# Side-chain replacements in a minibinder against a Fis-like protein

A binder at this site has to cover a helical surface on which aliphatic and aromatic side chains are interspersed with glutamates and arginines. Burying the nonpolar groups is generally favorable, but stripping water from their charged neighbors carries a cost unless polar partners take its place. The target is a putative Fis-like DNA-binding protein from a Gammaproteobacteria bacterium, and the binder is a helical protein of 65 residues. All structures and binding effects described here are computed, not measured.

Target sequence: MNKLDGANASSSFALPETGKRFSHSPQPSHETPAQESTLRSQVERSLQRYFKQLDNEPATDLHRLVMSEVEAPLLEAVMRYTGNNQSKASIMLGLNRGTLRTKLKLYGML

Starting binder sequence: SSDEIEQLEAALEILADRQKRFRAKLERMKEQGASPIYLKATATLMTEIFAAIEKRIRERLRAAQ

Predicted starting complex, target first:
């Protein structure tokens, strides 16, 4: 089965074992009226819903699933800006060249 | 600026392509027996993330014009 495993390590952060037995995290509720005002807060709420909907189902590849949709446009824009110069792009991105090349292959940009 | 507009329009095209790839990935997971609960949660998550990204791009497009 392909529903599996790789999410187990990450899910430890998804567990609400933050020790907030006395919770009142002011989180959010104050920013809710402006709700979805930032991409960060929208993603946070979507992930909270995702973990609740998963219940006990295993999940895998969540990092790639989510990050590829942010990272691919970033890489494409920087490669266009540098005229496909991987050395300049790696400096702009703060990635080493090997890492940049691996990501470009992952997204079909090589 | 016109460069910014062009870049934002390209980002929308890339986003649309990613959505197509994601839907194909969901179908493959379904064919391989992924649980309906996992498939539904994953589809909802990514639909919401794609929508949030698109919203930001379109807001920037409006501001750039």
């Amino acid at each position: 089965m392909n529903k599996l495993d790789g999410a187990n390590a990450s899910s430890s952060f998804a567990l609400p074992e933050t020790g907030k037995r006395f919770s009142h995290s002011p989180q959010p509720s104050h920013e809710t009226p402006a709700q979805e005002s930032t991409l960060r807060s929208q993603v946070e709420r979507s992930l909270q819903r995702y973990f609740k909907q998963l219940d006990n189902e295993p999940a895998t590849d969540l990092h790639r699933l989510v990050m590829s949709e942010v990272e691919a446009p970033l890489l494409e824009a920087v490669m266009r800006y540098t005229g496909n110069n991987q050395s300049k792009a790696s400096i702009m991105l703060g990635l080493n060249r090997g890492t940049l090349r691996t990501k470009l292959k992952l997204y079909g940009m090589l | 600026s016109s460069d910014e507009i062009e870049q934002l329009e390209a980002a929308l095209e890339i986003l649309a392509d990613r959505q197509k790839r994601f839907r194909a990935k969901l179908e493959r997971m379904k064919e391989q027996g992924a649980s309906p609960i996992y498939l539904k949660a994953t589809a909802t998550l990514m639909t919401e993330i794609f929508a949030a990204i698109e919203k930001r791009i379109r807001e920037r497009l409006r501001a750039a014009q």

In the starting model, binder helix 1 lies against the target's Leu65, Glu69, Pro73 and Glu76, while helix 2 meets the stretch around Ser46 and Tyr50 and also reaches Leu65, Val66 and Glu69. Each design is compared with its parent, the best sequence up to that point.

## Design 1: M46L

The replacement M46L, in helix 2, is predicted to be neutral. The binder's Met46 lies against the target's Leu65, Val66 and Glu69, and the shorter, branched leucine reaches only Leu65 and Glu69. New contacts from binder Arg18 to target Pro73 and from binder Ile53 to target Leu39 may offset the loss. The parent is retained.

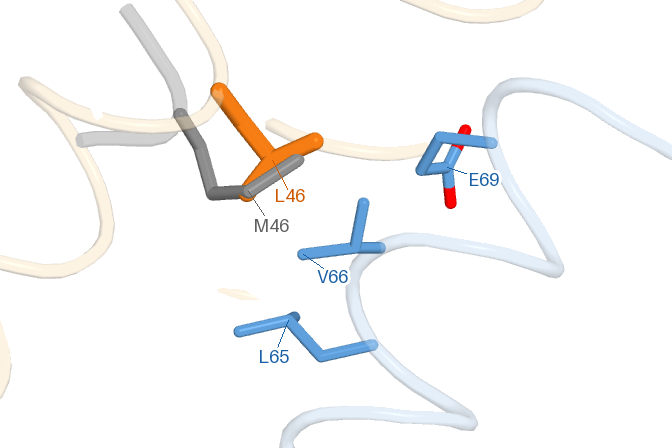
M46L beside target Leu65, Val66 and Glu69, with the old side chain in gray, the new one in orange and target residues in blue. These views use one predicted model apiece and draw its polar contacts as dashes; some don't hold up in repeat predictions, and the text doesn't count them.

## Design 2: D17N and R18Q

Together, D17N and R18Q in helix 1 give a large predicted gain. Binder Arg18 rests against target Glu69 without a salt bridge, whereas Gln18 hydrogen-bonds to that carboxylate and touches Pro73. Neither Asp17 nor Asn17 has a stable contact, although removing a negative charge may suit this acidic region.

Elsewhere, binder Glu13 and Arg21 form salt bridges with target Arg80 and Glu76, respectively, and binder Ile14 reaches Ala77. Binder Met46 loses Leu65, and Ile49 loses Val66. Helix 1 appears better seated, but the credit cannot be divided between the replacements. Both are carried forward.

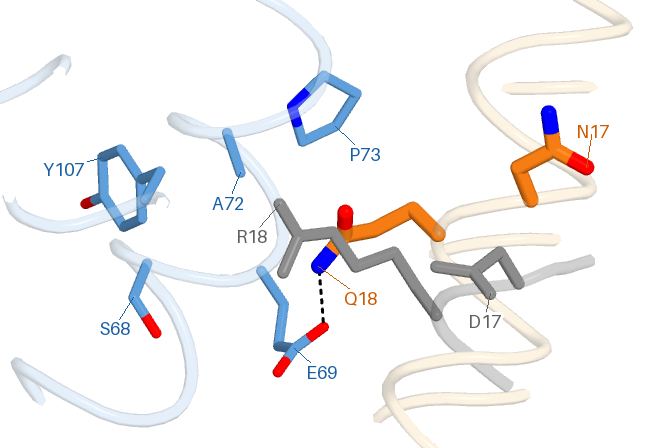
R18Q and D17N, shown with target Ser68, Glu69, Ala72, Pro73 and Tyr107.

## Design 3: Q7F

Q7F, early in helix 1, is predicted to boost binding. The binder's glutamine meets only target Tyr81, while phenylalanine covers Ala77 as well. An aromatic ring probably suits this nonpolar patch better than an amide, and the benefit holds even though binder Tyr38 loses contact with target Ala59. This design becomes the parent.

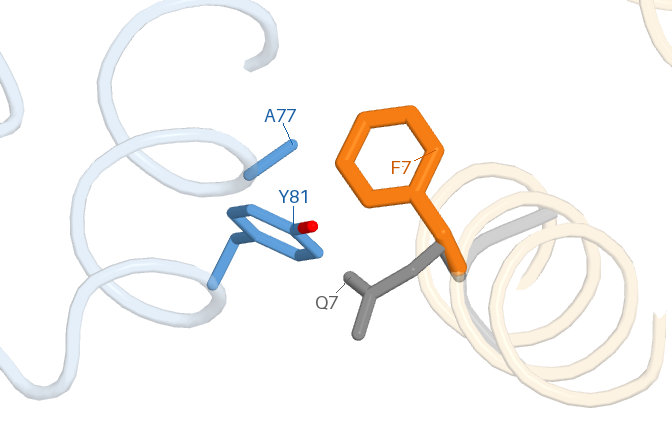
Q7F next to target Ala77 and Tyr81.

## Design 4: A10Q and F22Y

With A10Q and F22Y, both in helix 1, the modelled interface deteriorates. Binder Gln10 lies against target Arg80, which alanine only grazes. Tyr22 keeps the phenylalanine's contact with target Glu69 and adds Leu65, which binder Met46 also regains. The pose shifts, however, suggesting that the added bulk is not easily accommodated. Either replacement could be responsible, and neither is kept.

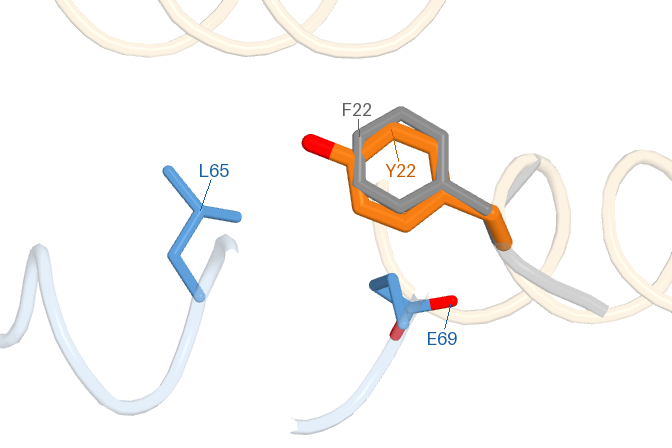
F22Y near target Leu65 and Glu69, with the old binder superimposed on the new pose.

## Design 5: F50E

F50E, in helix 2, causes a large predicted loss. The binder's Phe50 lies against target Glu69, so the replacement brings one carboxylate close to another. Binder Lys25 also loses its salt bridge to Glu69, and Phe22 loses contact with the same residue. Charge repulsion and removal of the ring probably both contribute, outweighing restored contacts with target Ala59 and Leu65. Phe50 stays.

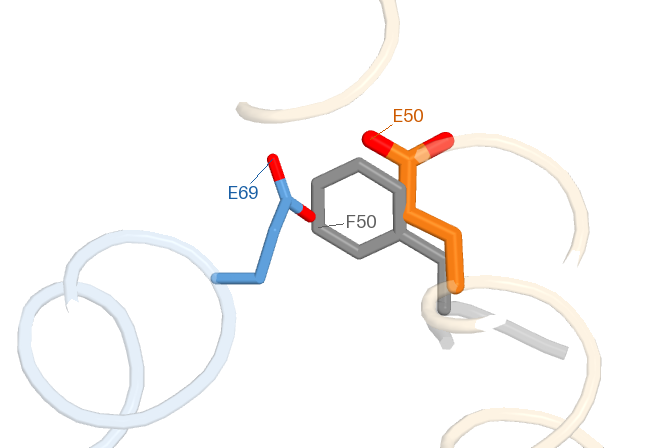
F50E beside target Glu69.

## Design 6: R56Q

R56Q, late in helix 2, is expected to help. Binder Arg56 hydrogen-bonds to the backbone of target Ser37 and Thr38 and rests against Thr38, whereas glutamine keeps only the Ser37 bond. The contacts alone do not explain the improvement, though a neutral amide may be easier to desolvate than a guanidinium group. Gln56 passes into the new parent.

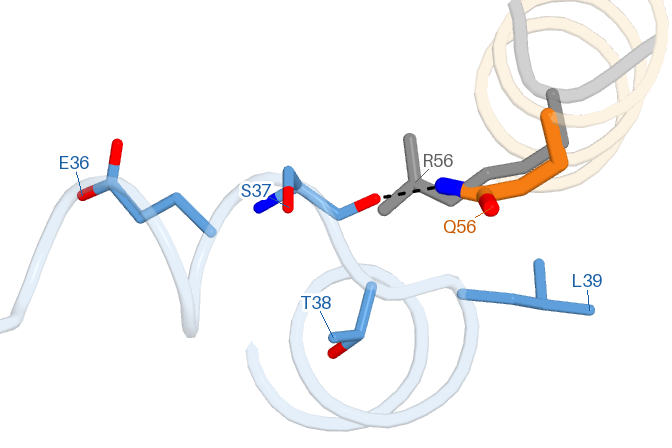
R56Q alongside target Glu36, Ser37, Thr38 and Leu39.

## Design 7: E13D and I53M

Combining E13D in helix 1 with I53M in helix 2 is predicted to diminish binding. Binder Glu13 forms a salt bridge with target Arg80, but aspartate, one methylene shorter, makes no lasting contact. Met53 meets target Leu39 and Val70 just as isoleucine does. The broken salt bridge is the more evident explanation, although a cost from the flexible methionine cannot be excluded. The pair is discarded.

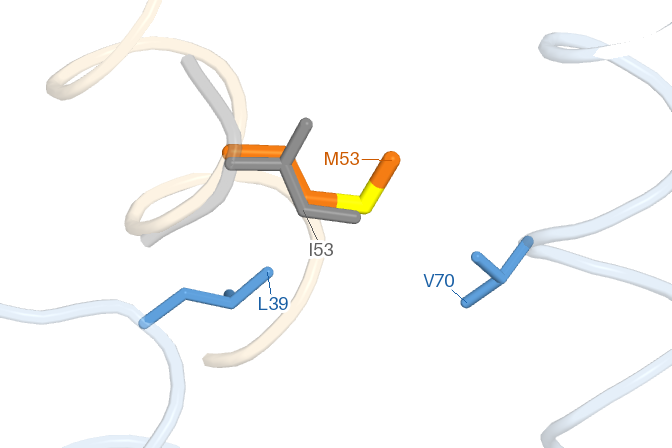
I53M against target Leu39 and Val70.

## Design 8: E6R

The charge reversal E6R, in helix 1, leaves predicted binding essentially unchanged. Neither side chain engages the target consistently, which probably explains the tolerance. Elsewhere, binder Ile37 gains contact with target Leu54, while Phe50 loses Glu69. The parent stands.

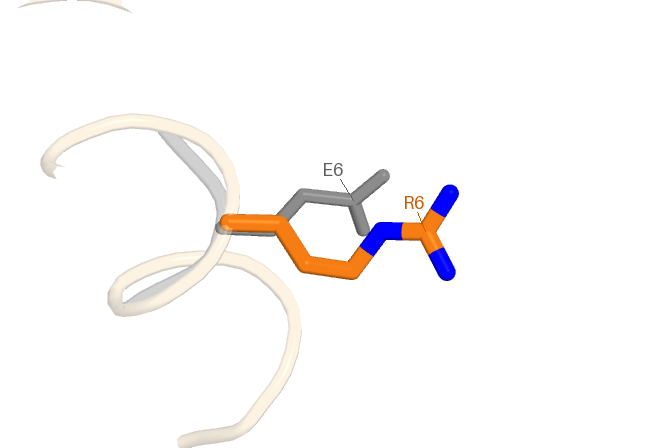
E6R, with no target residue near enough to be drawn.

## Design 9: S35H

S35H, in the loop between the binder's helices, is predicted to be neutral. Ser35 hydrogen-bonds to target Glu57, whereas histidine simply leans against it, and binder Met46 recovers its contact with Leu65. The hydrogen bond thus seems replaceable, but the exchange offers no advantage and serine is retained.

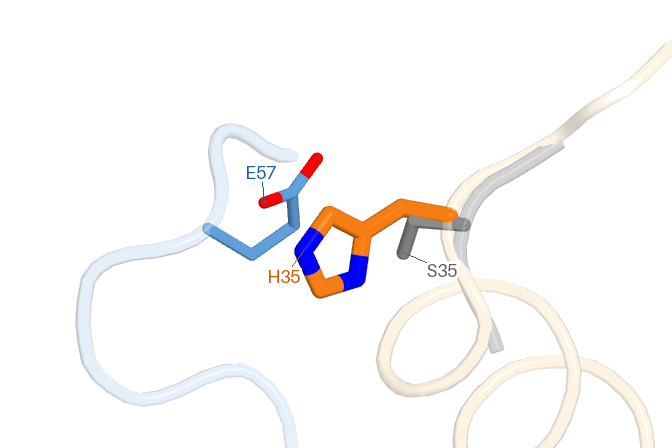
S35H next to target Glu57.

## Design 10: A41L

A41L, in helix 2, is expected to hurt. Binder Ala41 already touches target Tyr50, Gln53 and Leu54, and leucine reaches nothing further. A methyl group apparently fills the available space, so a larger side chain may crowd the helices despite its suitable nonpolar chemistry. Alanine remains.

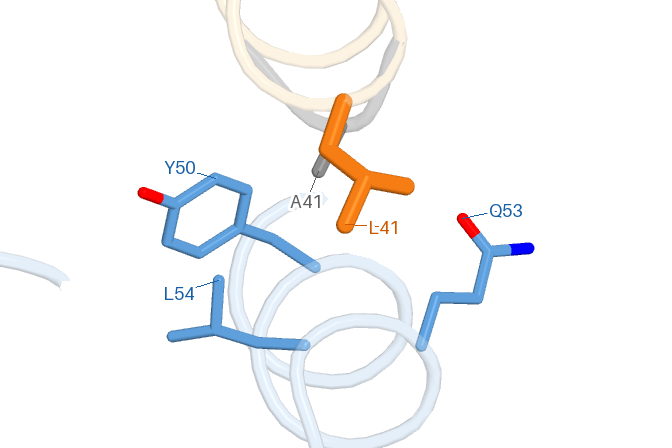
A41L among target Tyr50, Gln53 and Leu54.

## Design 11: F22R and T42W

F22R in helix 1 and T42W in helix 2 are together predicted to be strongly deleterious. Binder Arg22 replaces the ring's contact with target Glu69 by a salt bridge, and Trp42 extends the threonine's contact with Leu65 to Glu69. Binder Leu15 gains target Pro73, but Ile53 loses Val70. The indole may be too bulky, or the phenyl ring may be needed to support the binder's fold; this design cannot separate the two. Neither is carried forward.

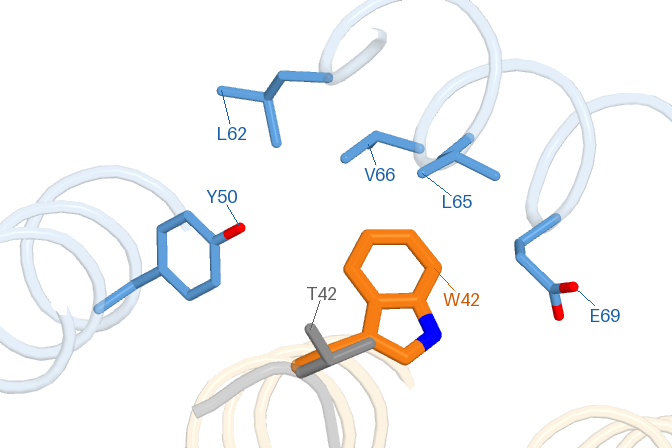
T42W with target Tyr50, Leu62, Leu65, Val66 and Glu69.

## Design 12: L15A

A predicted loss follows L15A in helix 1. Binder Leu15 only brushes target Pro73, alanine has no persistent contact, and binder Phe22 gains Leu65. These small changes hardly account for the result, so leucine may matter mainly for holding the binder's helices together. It is left in place.

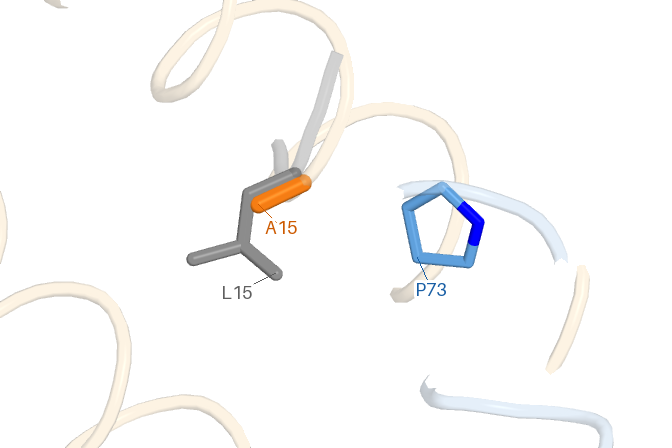
L15A near target Pro73.

## Design 13: T44Q

T44Q, in helix 2, brings no clear change in predicted binding. Binder Thr44 sits at the edge of contact with target Arg49 and Gln53, and the longer glutamine hydrogen-bonds to Gln53. Such a peripheral bond may do little more than replace bonds to water. The parent is unchanged.

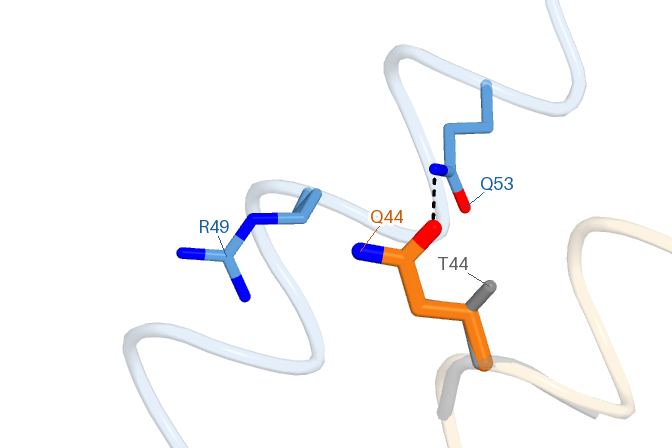
T44Q beside target Arg49 and Gln53.

## Design 14: I14M and I53V

The modelled interface deteriorates when I14M in helix 1 is paired with I53V in helix 2. Binder Met14 meets the same target residues as isoleucine: Pro73, Glu76 and Ala77. The shorter Val53 keeps Leu39 but no longer reaches Val70. Added contacts with target Tyr81, Glu69 and Leu65 do not compensate. The gap at Val70 is a plausible cause, as is a poor fit of the longer methionine, and both replacements are dropped.

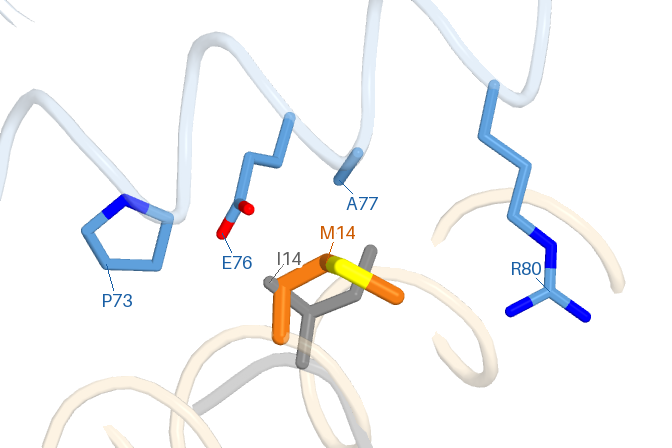
I14M facing target Pro73, Glu76, Ala77 and Arg80.

## Design 15: I14A

I14A, in helix 1, is predicted to be beneficial. Despite its size, the binder's alanine keeps the isoleucine's contacts with target Pro73, Glu76 and Ala77. Binder Asn17 now hydrogen-bonds to Glu76, Glu6 reaches Tyr81, and Met46 regains Leu65. Removing bulk probably lets the helix settle closer, so that neighboring side chains can engage. This design becomes the parent.

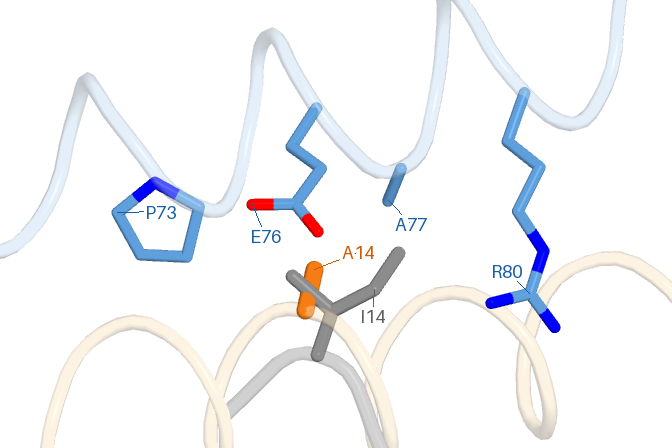
I14A facing target Pro73, Glu76, Ala77 and Arg80.

## Design 16: M46L

Repeated in the current parent, M46L is again predicted to be neutral. Leucine keeps target Leu65 and Glu69 but gives up the methionine's contact with Val66, which binder Ile49 also loses. Either nonpolar side chain appears adequate here, and methionine is kept.

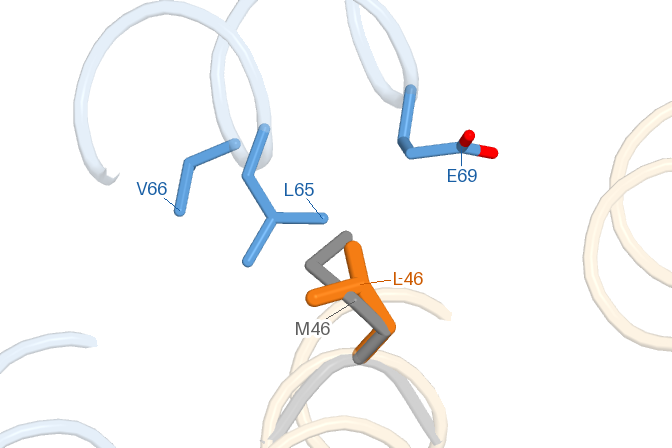
M46L in the current parent, with target Leu65, Val66 and Glu69.

## The resulting binder

The best sequence is design 15, which carries Q7F, I14A, D17N, R18Q and R56Q. It shows a large predicted gain over the starting binder, and its interface is modelled with confidence.

Final binder sequence: SSDEIEFLEAALEALANQQKRFRAKLERMKEQGASPIYLKATATLMTEIFAAIEKQIRERLRAAQ

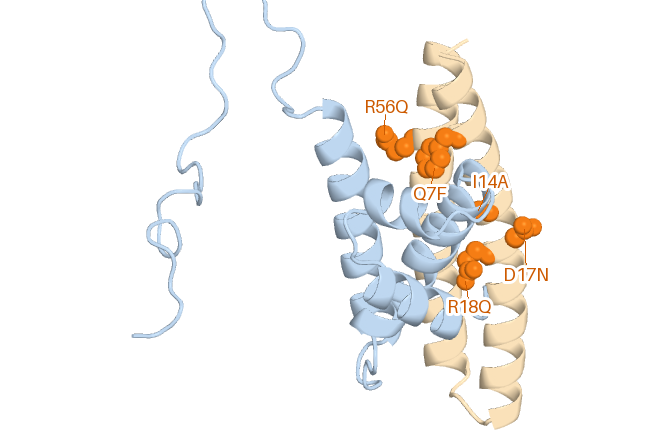
The final complex, with the target in pale blue, the binder in pale orange and side chains that differ from the start as orange spheres.

## What the predictions favor

The predictions favor nonpolar coverage matched in size to the space available. On helix 1, an aromatic ring at binder position 7 covers target Ala77, Val78 and Tyr81. On helix 2, Leu45 meets target Leu47 and Tyr50, Met46 and Ile49 meet Val66, and Ile53 spans Leu39 and Val70. Alanine is preferred at binder positions 14 and 41, where the helices seem to approach most closely.

The target's charges are best met by complementary polar groups. Binder Gln18 and Lys25 engage Glu69, Asn17 and Arg21 engage Glu76, and Glu13 and Glu48 pair with Arg80 and Arg49, respectively. Glutamine is favored over arginine at binder position 56, although it has no steady contact in the final model.

The clearest thing to avoid is an acidic residue at binder position 50, next to target Glu69. Enlarging Ala41 or trimming Leu15 is also disfavored. Paired replacements suggest, less firmly, keeping Ala10, Glu13, Phe22, Thr42 and Ile53. Added contacts or polar bonds do not by themselves ensure a predicted gain on this target.